User: The target is a mannose-6-phosphate isomerase-like protein (cupin superfamily) from Alphaproteobacteria.

Target sequence: MRLLLALAGGSLAHFELPAGAVSHAVTHRTVEELWYVVAGAARLWRRAGSEERIEPLAPGTAVTIPLGTAFQFRAEGDEPFAFVAVTMPPWPGADEAVAVEGPWTATVSAGR

Starting minibinder: QGKQIGTGPFQMMTITPEELAAAIEEAREEFERRKERGELTEEEEEEEEERFLILYLFLAVVRALEKNPKFFFQ

Modelled complex:
């Protein structure tokens, strides 16, 4: 995750996952997110309470990550997967992401 | 939340940057109506203004990437 800018109401970030890579499965302590997918394709797993979904992502897809949502995503195809996100409130640092069990084995060494 | 970009626990949609802009503007208009009705404390109004500022910046970045998808890459 690359933090671009922050204001009092939130942070703006860009995230890129290498082709075929799988993110860590996490939940956030304090932030909610809004994503806009700008490149590549992915599958997104989300769970909140008894609700659980796996859905495809493509450029032009907007996504919500409500506070307390467990999520994981994996890049599909031969291209990197990328999106722009806002966090609200601002991203507070490395302790924000809490590891959870997800449907896939993560292949990245850092980030979420 | 003051923005009207979807409801419920999980939302996802295919949306153009123009449609995203319209959704943010609708949320802004609802926020203004709540202010006029006195439904917000001063602190809540200030927090919502700050949230809208980051949403406007988000929209600006989305529009920039639509025109130049490699804008943030080197």
């Amino acid at each position: 995750m690359r933090l671009l800018l922050a204001l009092a109401g939130g942070s703006l970030a860009h995230f890129e996952l290498p082709a075929g890579a799988v993110s860590h499965a996490v939940t956030h302590r304090t932030v909610e997110e809004l994503w806009y997918v700008v490149a590549g394709a992915a599958r997104l797993w989300r769970r909140a309470g008894s609700e659980e979904r796996i859905e495809p992502l493509a450029p032009g897809t907007a996504v919500t990550i409500p506070l307390g949502t467990a999520f994981q995503f994996r890049a599909e195809g031969d291209e990197p997967f990328a999106f722009v996100a806002v966090t609200m409130p601002p991203w507070p640092g490395a302790d924000e992401a809490v590891a959870v069990e997800g449907p896939w084995t993560a292949t990245v060494s850092a980030g979420r | 939340q003051g923005k009207q970009i979807g409801t419920g626990p999980f939302q996802m949609m295919t949306i153009t940057p123009e449609e995203l802009a319209a959704a943010i503007e609708e949320a802004r208009e609802e926020f203004e109506r709540r202010k006029e009705r006195g439904e917000l404390t001063e602190e809540e109004e200030e927090e919502e203004e700050e949230r809208f500022l980051i949403l406007y910046l988000f929209l600006a970045v989305v529009r920039a990437l639509e025109k130049n998808p490699k804008f943030f890459f080197q």

Expert: Every structure and outcome here is computed, so "better" and "poorer" reflect predictions rather than measured affinities.

User: What happens on changing the binder's isoleucine 54 to arginine?

Expert: The variant is a much poorer predicted binder and cannot be placed reliably on the target. Ile54, in the binder's second helix, rests against target Leu7, Gly10, Ser11, Val86 and Met88. This largely nonpolar patch probably accommodates a long, charged side chain badly.

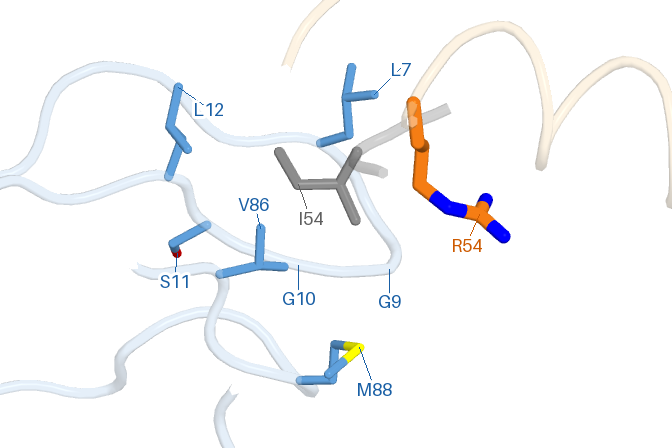
Isoleucine 54 to arginine near target Leu7, Val86 and Met88, with old side chains gray, new ones orange and target residues blue. Throughout, dashed lines are the polar contacts of just the one model drawn; the text follows the consensus of the predictions, so the two can differ.

User: How about leucine 65 to tyrosine with phenylalanine 72 to tyrosine?

Expert: Predicted binding is about the same, so the starting design remains the running best. Tyr65 keeps leucine's contact with target Val38 and adds His14 and Val84. In the binder's tail, however, Tyr72 loses a backbone hydrogen bond to target Arg2 and contact with Leu4, and Phe73 leaves target Glu16. Gains and losses may cancel.

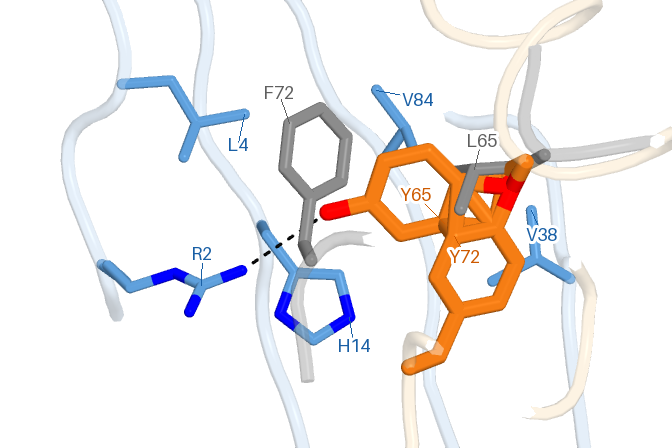
Leucine 65 and phenylalanine 72 to tyrosine, with target Arg2, Leu4, His14, Val38 and Val84.

User: And methionine 13 to leucine, phenylalanine 58 to threonine and valine 62 to alanine?

Expert: Together they give a far poorer predicted binder, with no dependable pose. Met13 pairs backbones with target Ala62, Val62 touches target Tyr36, and Phe58 covers a hydrophobic strand surface including target Leu12, Leu34, Tyr36, Val84 and Val86. Shrinking the two helix residues plausibly leaves a gap, though no single edit can be blamed.

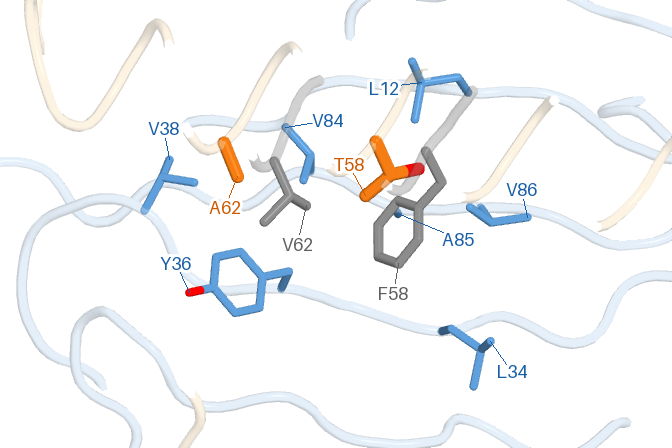
Phenylalanine 58 to threonine and valine 62 to alanine, with target Leu34, Tyr36 and Val84.

User: What about isoleucine 54 to lysine with leucine 65 to phenylalanine?

Expert: This is a much poorer predicted binder. Lys54 forms a salt bridge with target Glu32, but binder Arg51 loses its own, and of isoleucine's partners only Met88 remains. Phe65 keeps target Val38 and adds Val84. Given the arginine result, putting a charge at 54 is the likelier problem.

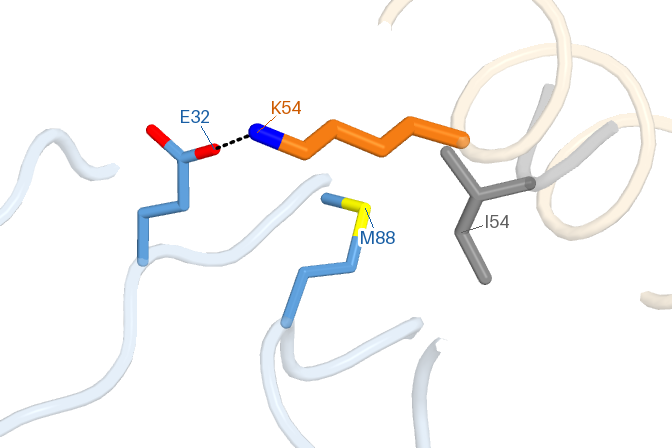
Isoleucine 54 to lysine beside target Glu32 and Met88, with the old binder overlaid on the new pose.

User: What comes of isoleucine 15 to valine, isoleucine 54 to leucine and phenylalanine 58 to alanine?

Expert: The result is a far poorer predicted binder whose placement is uncertain. Ile15, on the binder's strand, contacts target Tyr36 and Gly60. The edits at 15 and 54 are chemically mild, so I suspect the loss of Phe58's broad hydrophobic cover, although it is not tested alone.

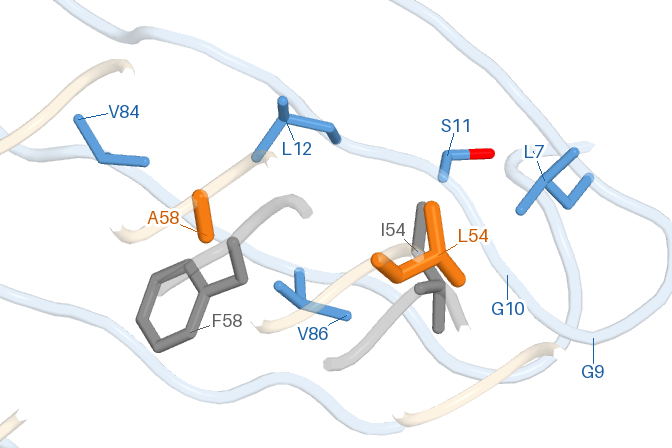
Isoleucine 54 to leucine and phenylalanine 58 to alanine, with target Leu7, Leu12, Val84 and Val86.

User: Take isoleucine 54 to valine, phenylalanine 58 to methionine and leucine 65 to alanine.

Expert: It is a comparable predicted binder, and the starting design stays. Val54 still meets target Leu7, Val86 and Met88, while Met58 covers most of phenylalanine's patch. Ala65 makes no lasting contact. Position 58 apparently needs hydrophobic bulk more than a ring, and Leu65 looks dispensable here.

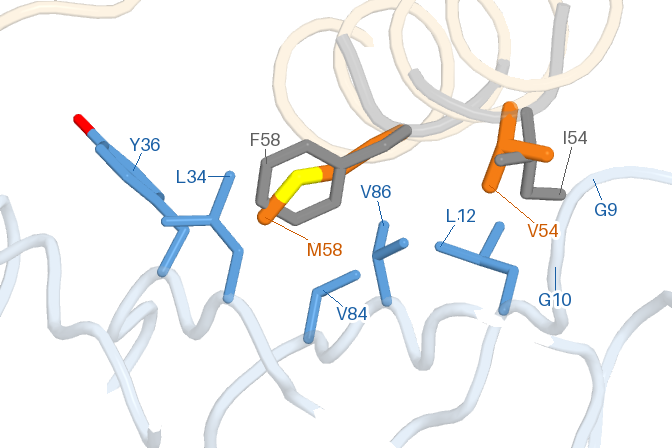
Phenylalanine 58 to methionine and isoleucine 54 to valine, with target Leu12, Leu34, Tyr36 and Val86.

User: What about isoleucine 15 to phenylalanine, leucine 55 to alanine and phenylalanine 73 to tyrosine?

Expert: They make a much poorer predicted binder, without a trustworthy pose. Ile15's backbone hydrogen bonds to target Tyr36 and Gly60, Leu55 touches target Met88, and Phe73 touches target Glu16. A ring might crowd the strand pairing, or alanine might uncover Met88; the effects cannot be separated.

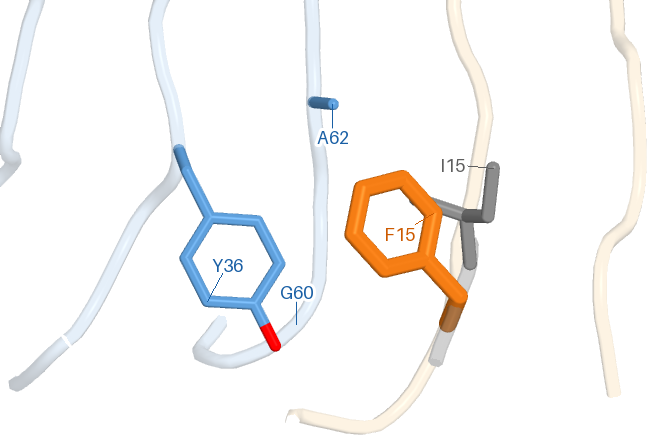
Isoleucine 15 to phenylalanine, with target Tyr36, Gly60 and Ala62.

User: And glutamate 50 to aspartate?

Expert: This variant is a better predicted binder and becomes the running best. Both side chains sit on the second helix against Ala8 in a target loop. The shorter acid may fit more neatly, but the unchanged contact does not explain the gain.

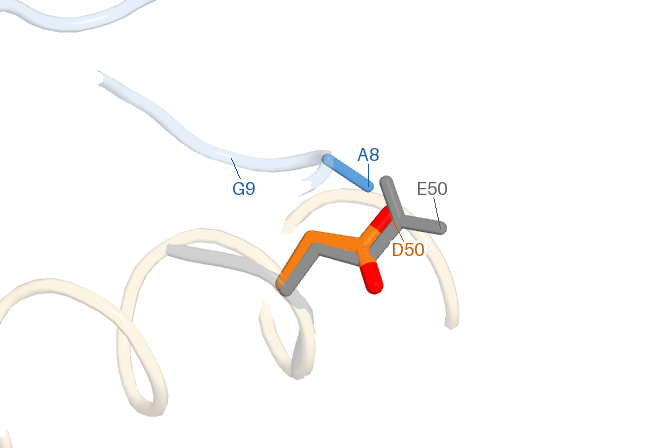
Glutamate 50 to aspartate, with target Ala8 and Gly9.

User: With Asp50 carried forward, how do glycine 6 to serine and glutamine 11 to leucine fare?

Expert: Predicted binding is essentially unchanged, and neither is kept. Binder position 6 has no stable contact either way. Leu11 preserves glutamine's hydrogen bonds to target Arg46 and Thr64, presumably because they use its backbone. It also leans on Thr64, while binder Phe72 loses its bond to target Arg2.

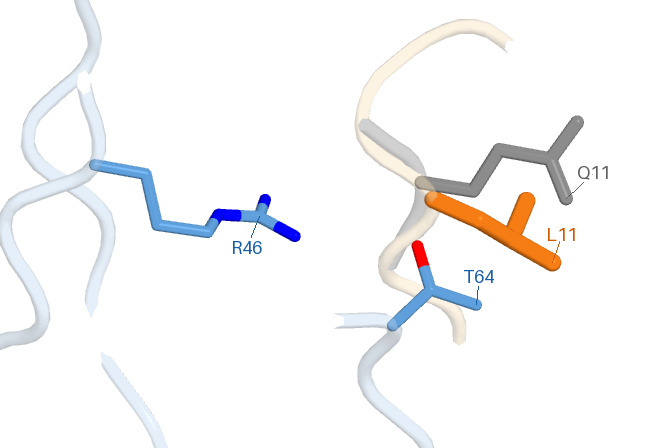
Glutamine 11 to leucine, with target Arg46 and Thr64.

User: What about phenylalanine 10 to glutamate with phenylalanine 73 to leucine?

Expert: The variant is an equivalent predicted binder and is not adopted. Phe10, in a binder loop, lies against target Arg46, Arg47, Ala48, Glu51, Arg53 and Thr69; Glu10 meets only Arg46 and Pro66. Leu73 keeps target Glu16 but loses His14. Neither ring seems essential.

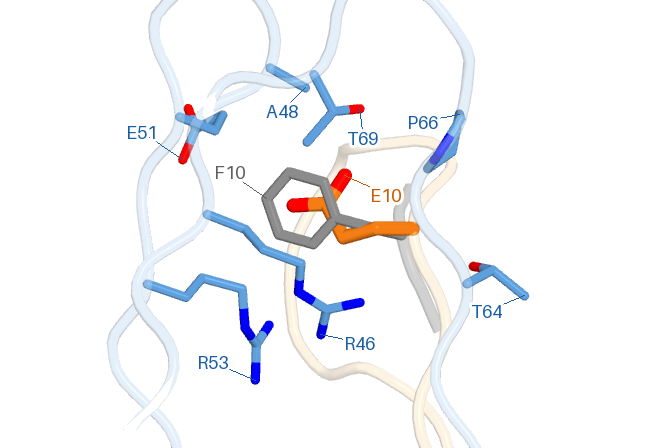
Phenylalanine 10 to glutamate, with target Arg46, Ala48, Arg53 and Pro66.

User: How about glycine 6 to isoleucine, isoleucine 54 to phenylalanine and valine 62 to glycine?

Expert: A far poorer predicted binder results, with no convincing placement. Gly6 has no regular partner, but phenylalanine may overfill Ile54's site by target Leu7 and Val86. Glycine at 62 removes the side chain touching target Tyr36 and could loosen the helix. Any of the three may contribute.

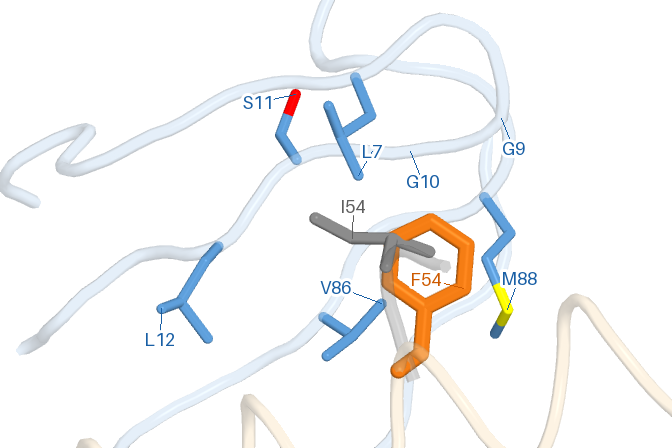
Isoleucine 54 to phenylalanine, with target Leu7, Gly10, Val86 and Met88.

User: And phenylalanine 72 to tryptophan?

Expert: It is neither a better nor a poorer predicted binder, so Phe72 stays. Trp72 only grazes target Arg2, giving up the backbone hydrogen bond there and the contact with target Leu4. These tail contacts probably contribute little.

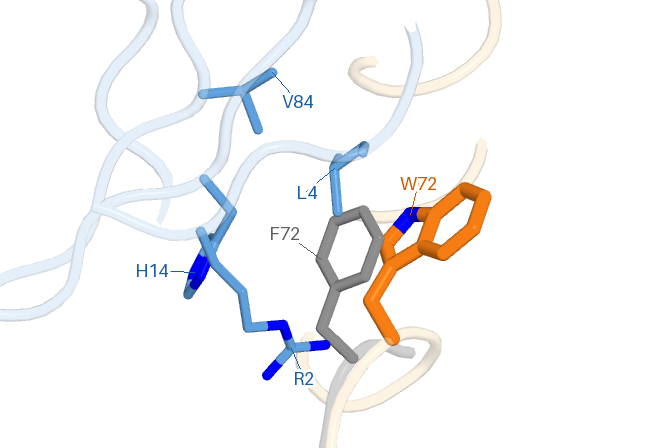
Phenylalanine 72 to tryptophan, with target Arg2 and Leu4.

User: What happens with methionine 12 to leucine and proline 17 to glutamate?

Expert: The pair yields a better predicted binder, the new running best, and the pose shifts. Met12 lies against target Glu55, Leu57, Thr61 and Val63, whereas Leu12 meets Arg46, Ala48, Glu51, Arg53 and Pro66, largely Phe10's former site. Binder Met13 now makes backbone hydrogen bonds to target Arg46 and Thr64, as Gln11 did, so the strand appears to slide by two residues. Glu17, in the first helix, merely brushes target Tyr36 and Gly60. This variant cannot divide the credit.

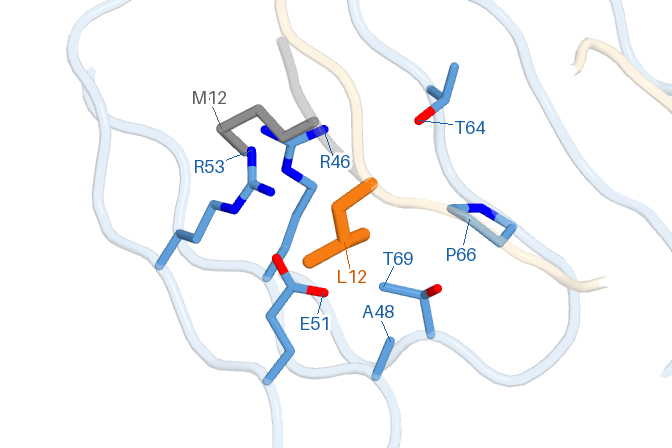
Methionine 12 to leucine near target Arg46, Ala48 and Arg53, with the old binder overlaid on the new pose.

User: From there, what does glutamate 17 to proline do?

Expert: It gives a poorer predicted binder, so Glu17 stays. Binder Phe10 returns to target Arg46, Arg47 and Ala48, displacing Leu12. Leucine alone therefore does not hold the new alignment. Pro17 and Glu17 both only skim target Tyr36, so the effect may come through backbone geometry, which proline restricts.

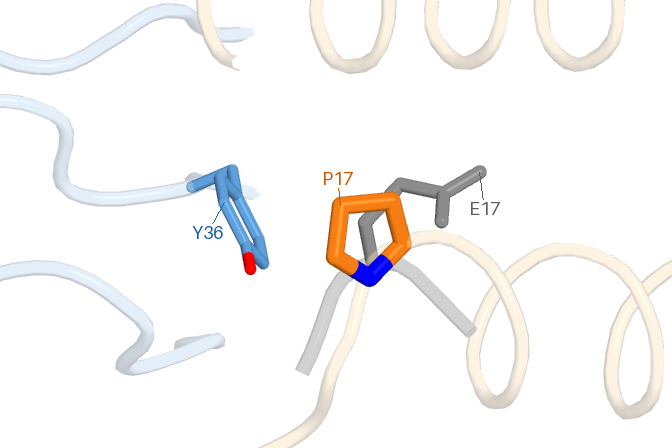
Glutamate 17 to proline near target Tyr36, with the old binder overlaid on the new pose.

User: What about phenylalanine 10 to glycine, glutamine 11 to proline and isoleucine 15 to leucine?

Expert: This is a better predicted binder, and all three edits join the running best. Gly10 loses the ring's contact with target Leu67, and Pro11 loses a backbone hydrogen bond to target Thr64. Leu15 keeps the backbone pairing with target Ala62. These contacts do not account for the gain. Removing Phe10 might stop it competing for Leu12's site, but no edit is isolated.

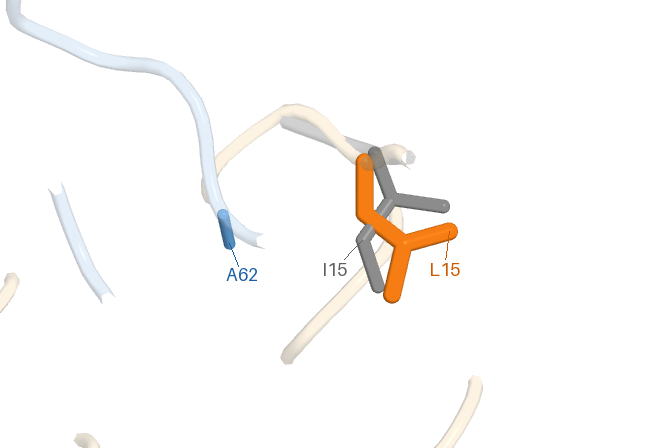
Isoleucine 15 to leucine, with target Ala62.

User: And leucine 12 to glutamine, leucine 57 to valine and glutamate 66 to valine?

Expert: That makes a poorer predicted binder, and the edits are dropped. Gln12 keeps target Arg46 and Arg53 but loses Ala48, Glu51 and Pro66. On the second helix, the shorter Val57 scarcely reaches Leu57's partner, target Leu5, and Val66 cannot make glutamate's hydrogen bond to target Tyr36. Each loss could matter.

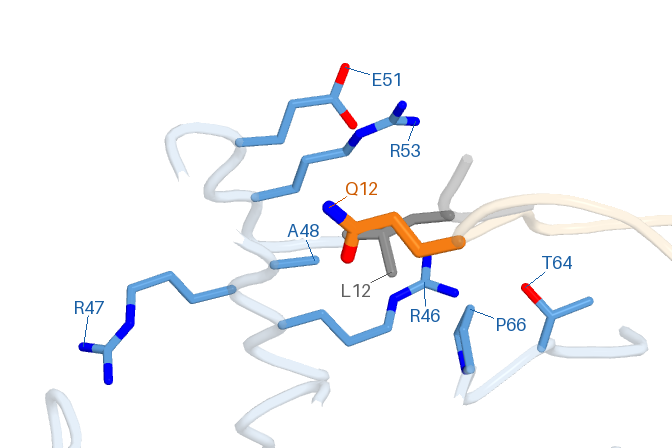
Leucine 12 to glutamine, with target Arg46, Ala48, Glu51, Arg53 and Pro66.

User: What about threonine 14 to isoleucine?

Expert: Predicted binding is about level, so Thr14 stays. On the binder's strand, threonine hydrogen bonds to target Arg46 and Glu55 and touches Val63. Isoleucine instead presses against Glu55, Thr61 and Val63, perhaps replacing polar bonds with similarly useful packing.

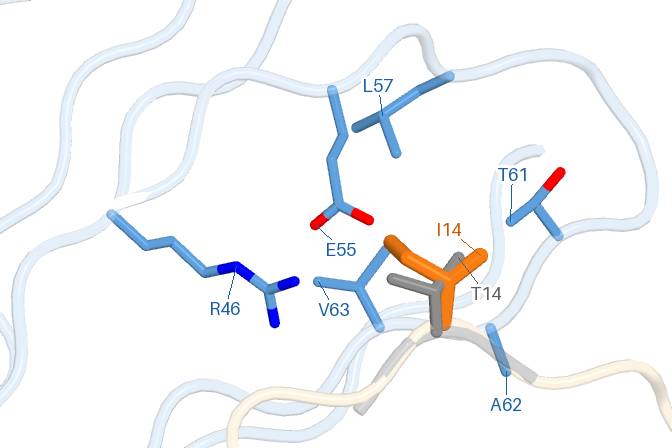
Threonine 14 to isoleucine, with target Arg46, Glu55, Thr61 and Val63.

User: Which design is best overall, and what does this target want?

Expert: The best carries Gly10, Pro11, Leu12, Leu15, Glu17 and Asp50. It is a far better predicted binder than the start, with a confidently modelled interface.

Its sequence: QGKQIGTGPGPLMTLTEEELAAAIEEAREEFERRKERGELTEEEEEEEEDRFLILYLFLAVVRALEKNPKFFFQ

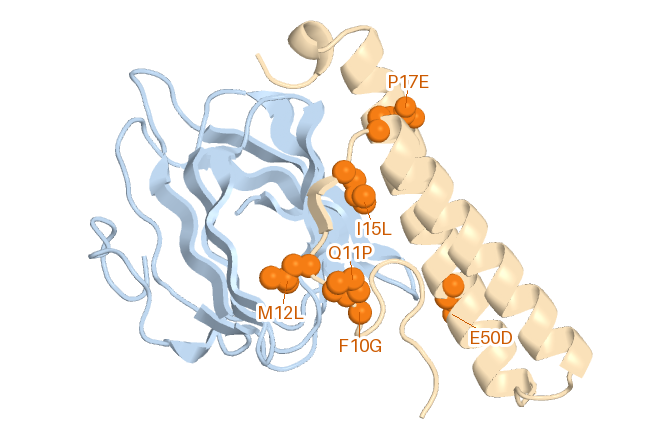
The final complex, with the target pale blue, the binder pale orange and side chains differing from the start as orange spheres.

The predictions favor a strand and a helix working together. On the strand, binder Met13 and Leu15 pair backbones with target Thr64 and Ala62, and position 14 accepts threonine or isoleucine. Just before it, Leu12 nestles between target Arg46 and Pro66, an alignment favored by glutamate over proline at 17.

On the helix, they favor compact, branched isoleucine or valine at 54, against target Leu7, Val86 and Met88, and bulky, hydrophobic phenylalanine or methionine at 58, over target Leu34, Tyr36 and Val84. Aspartate is preferred to glutamate at 50. Supporting contacts come from binder Arg51 with target Glu32, Leu55 and Leu57 with target Met88 and Leu5, and Val62 and Glu66 with target Tyr36. Positions 65, 72 and 73 appear tolerant.

The clearest thing to avoid is a positive charge at 54. Small residues at 58 or 62 and rings at 15 or 54 also accompany much poorer predicted binding, though only alongside other edits.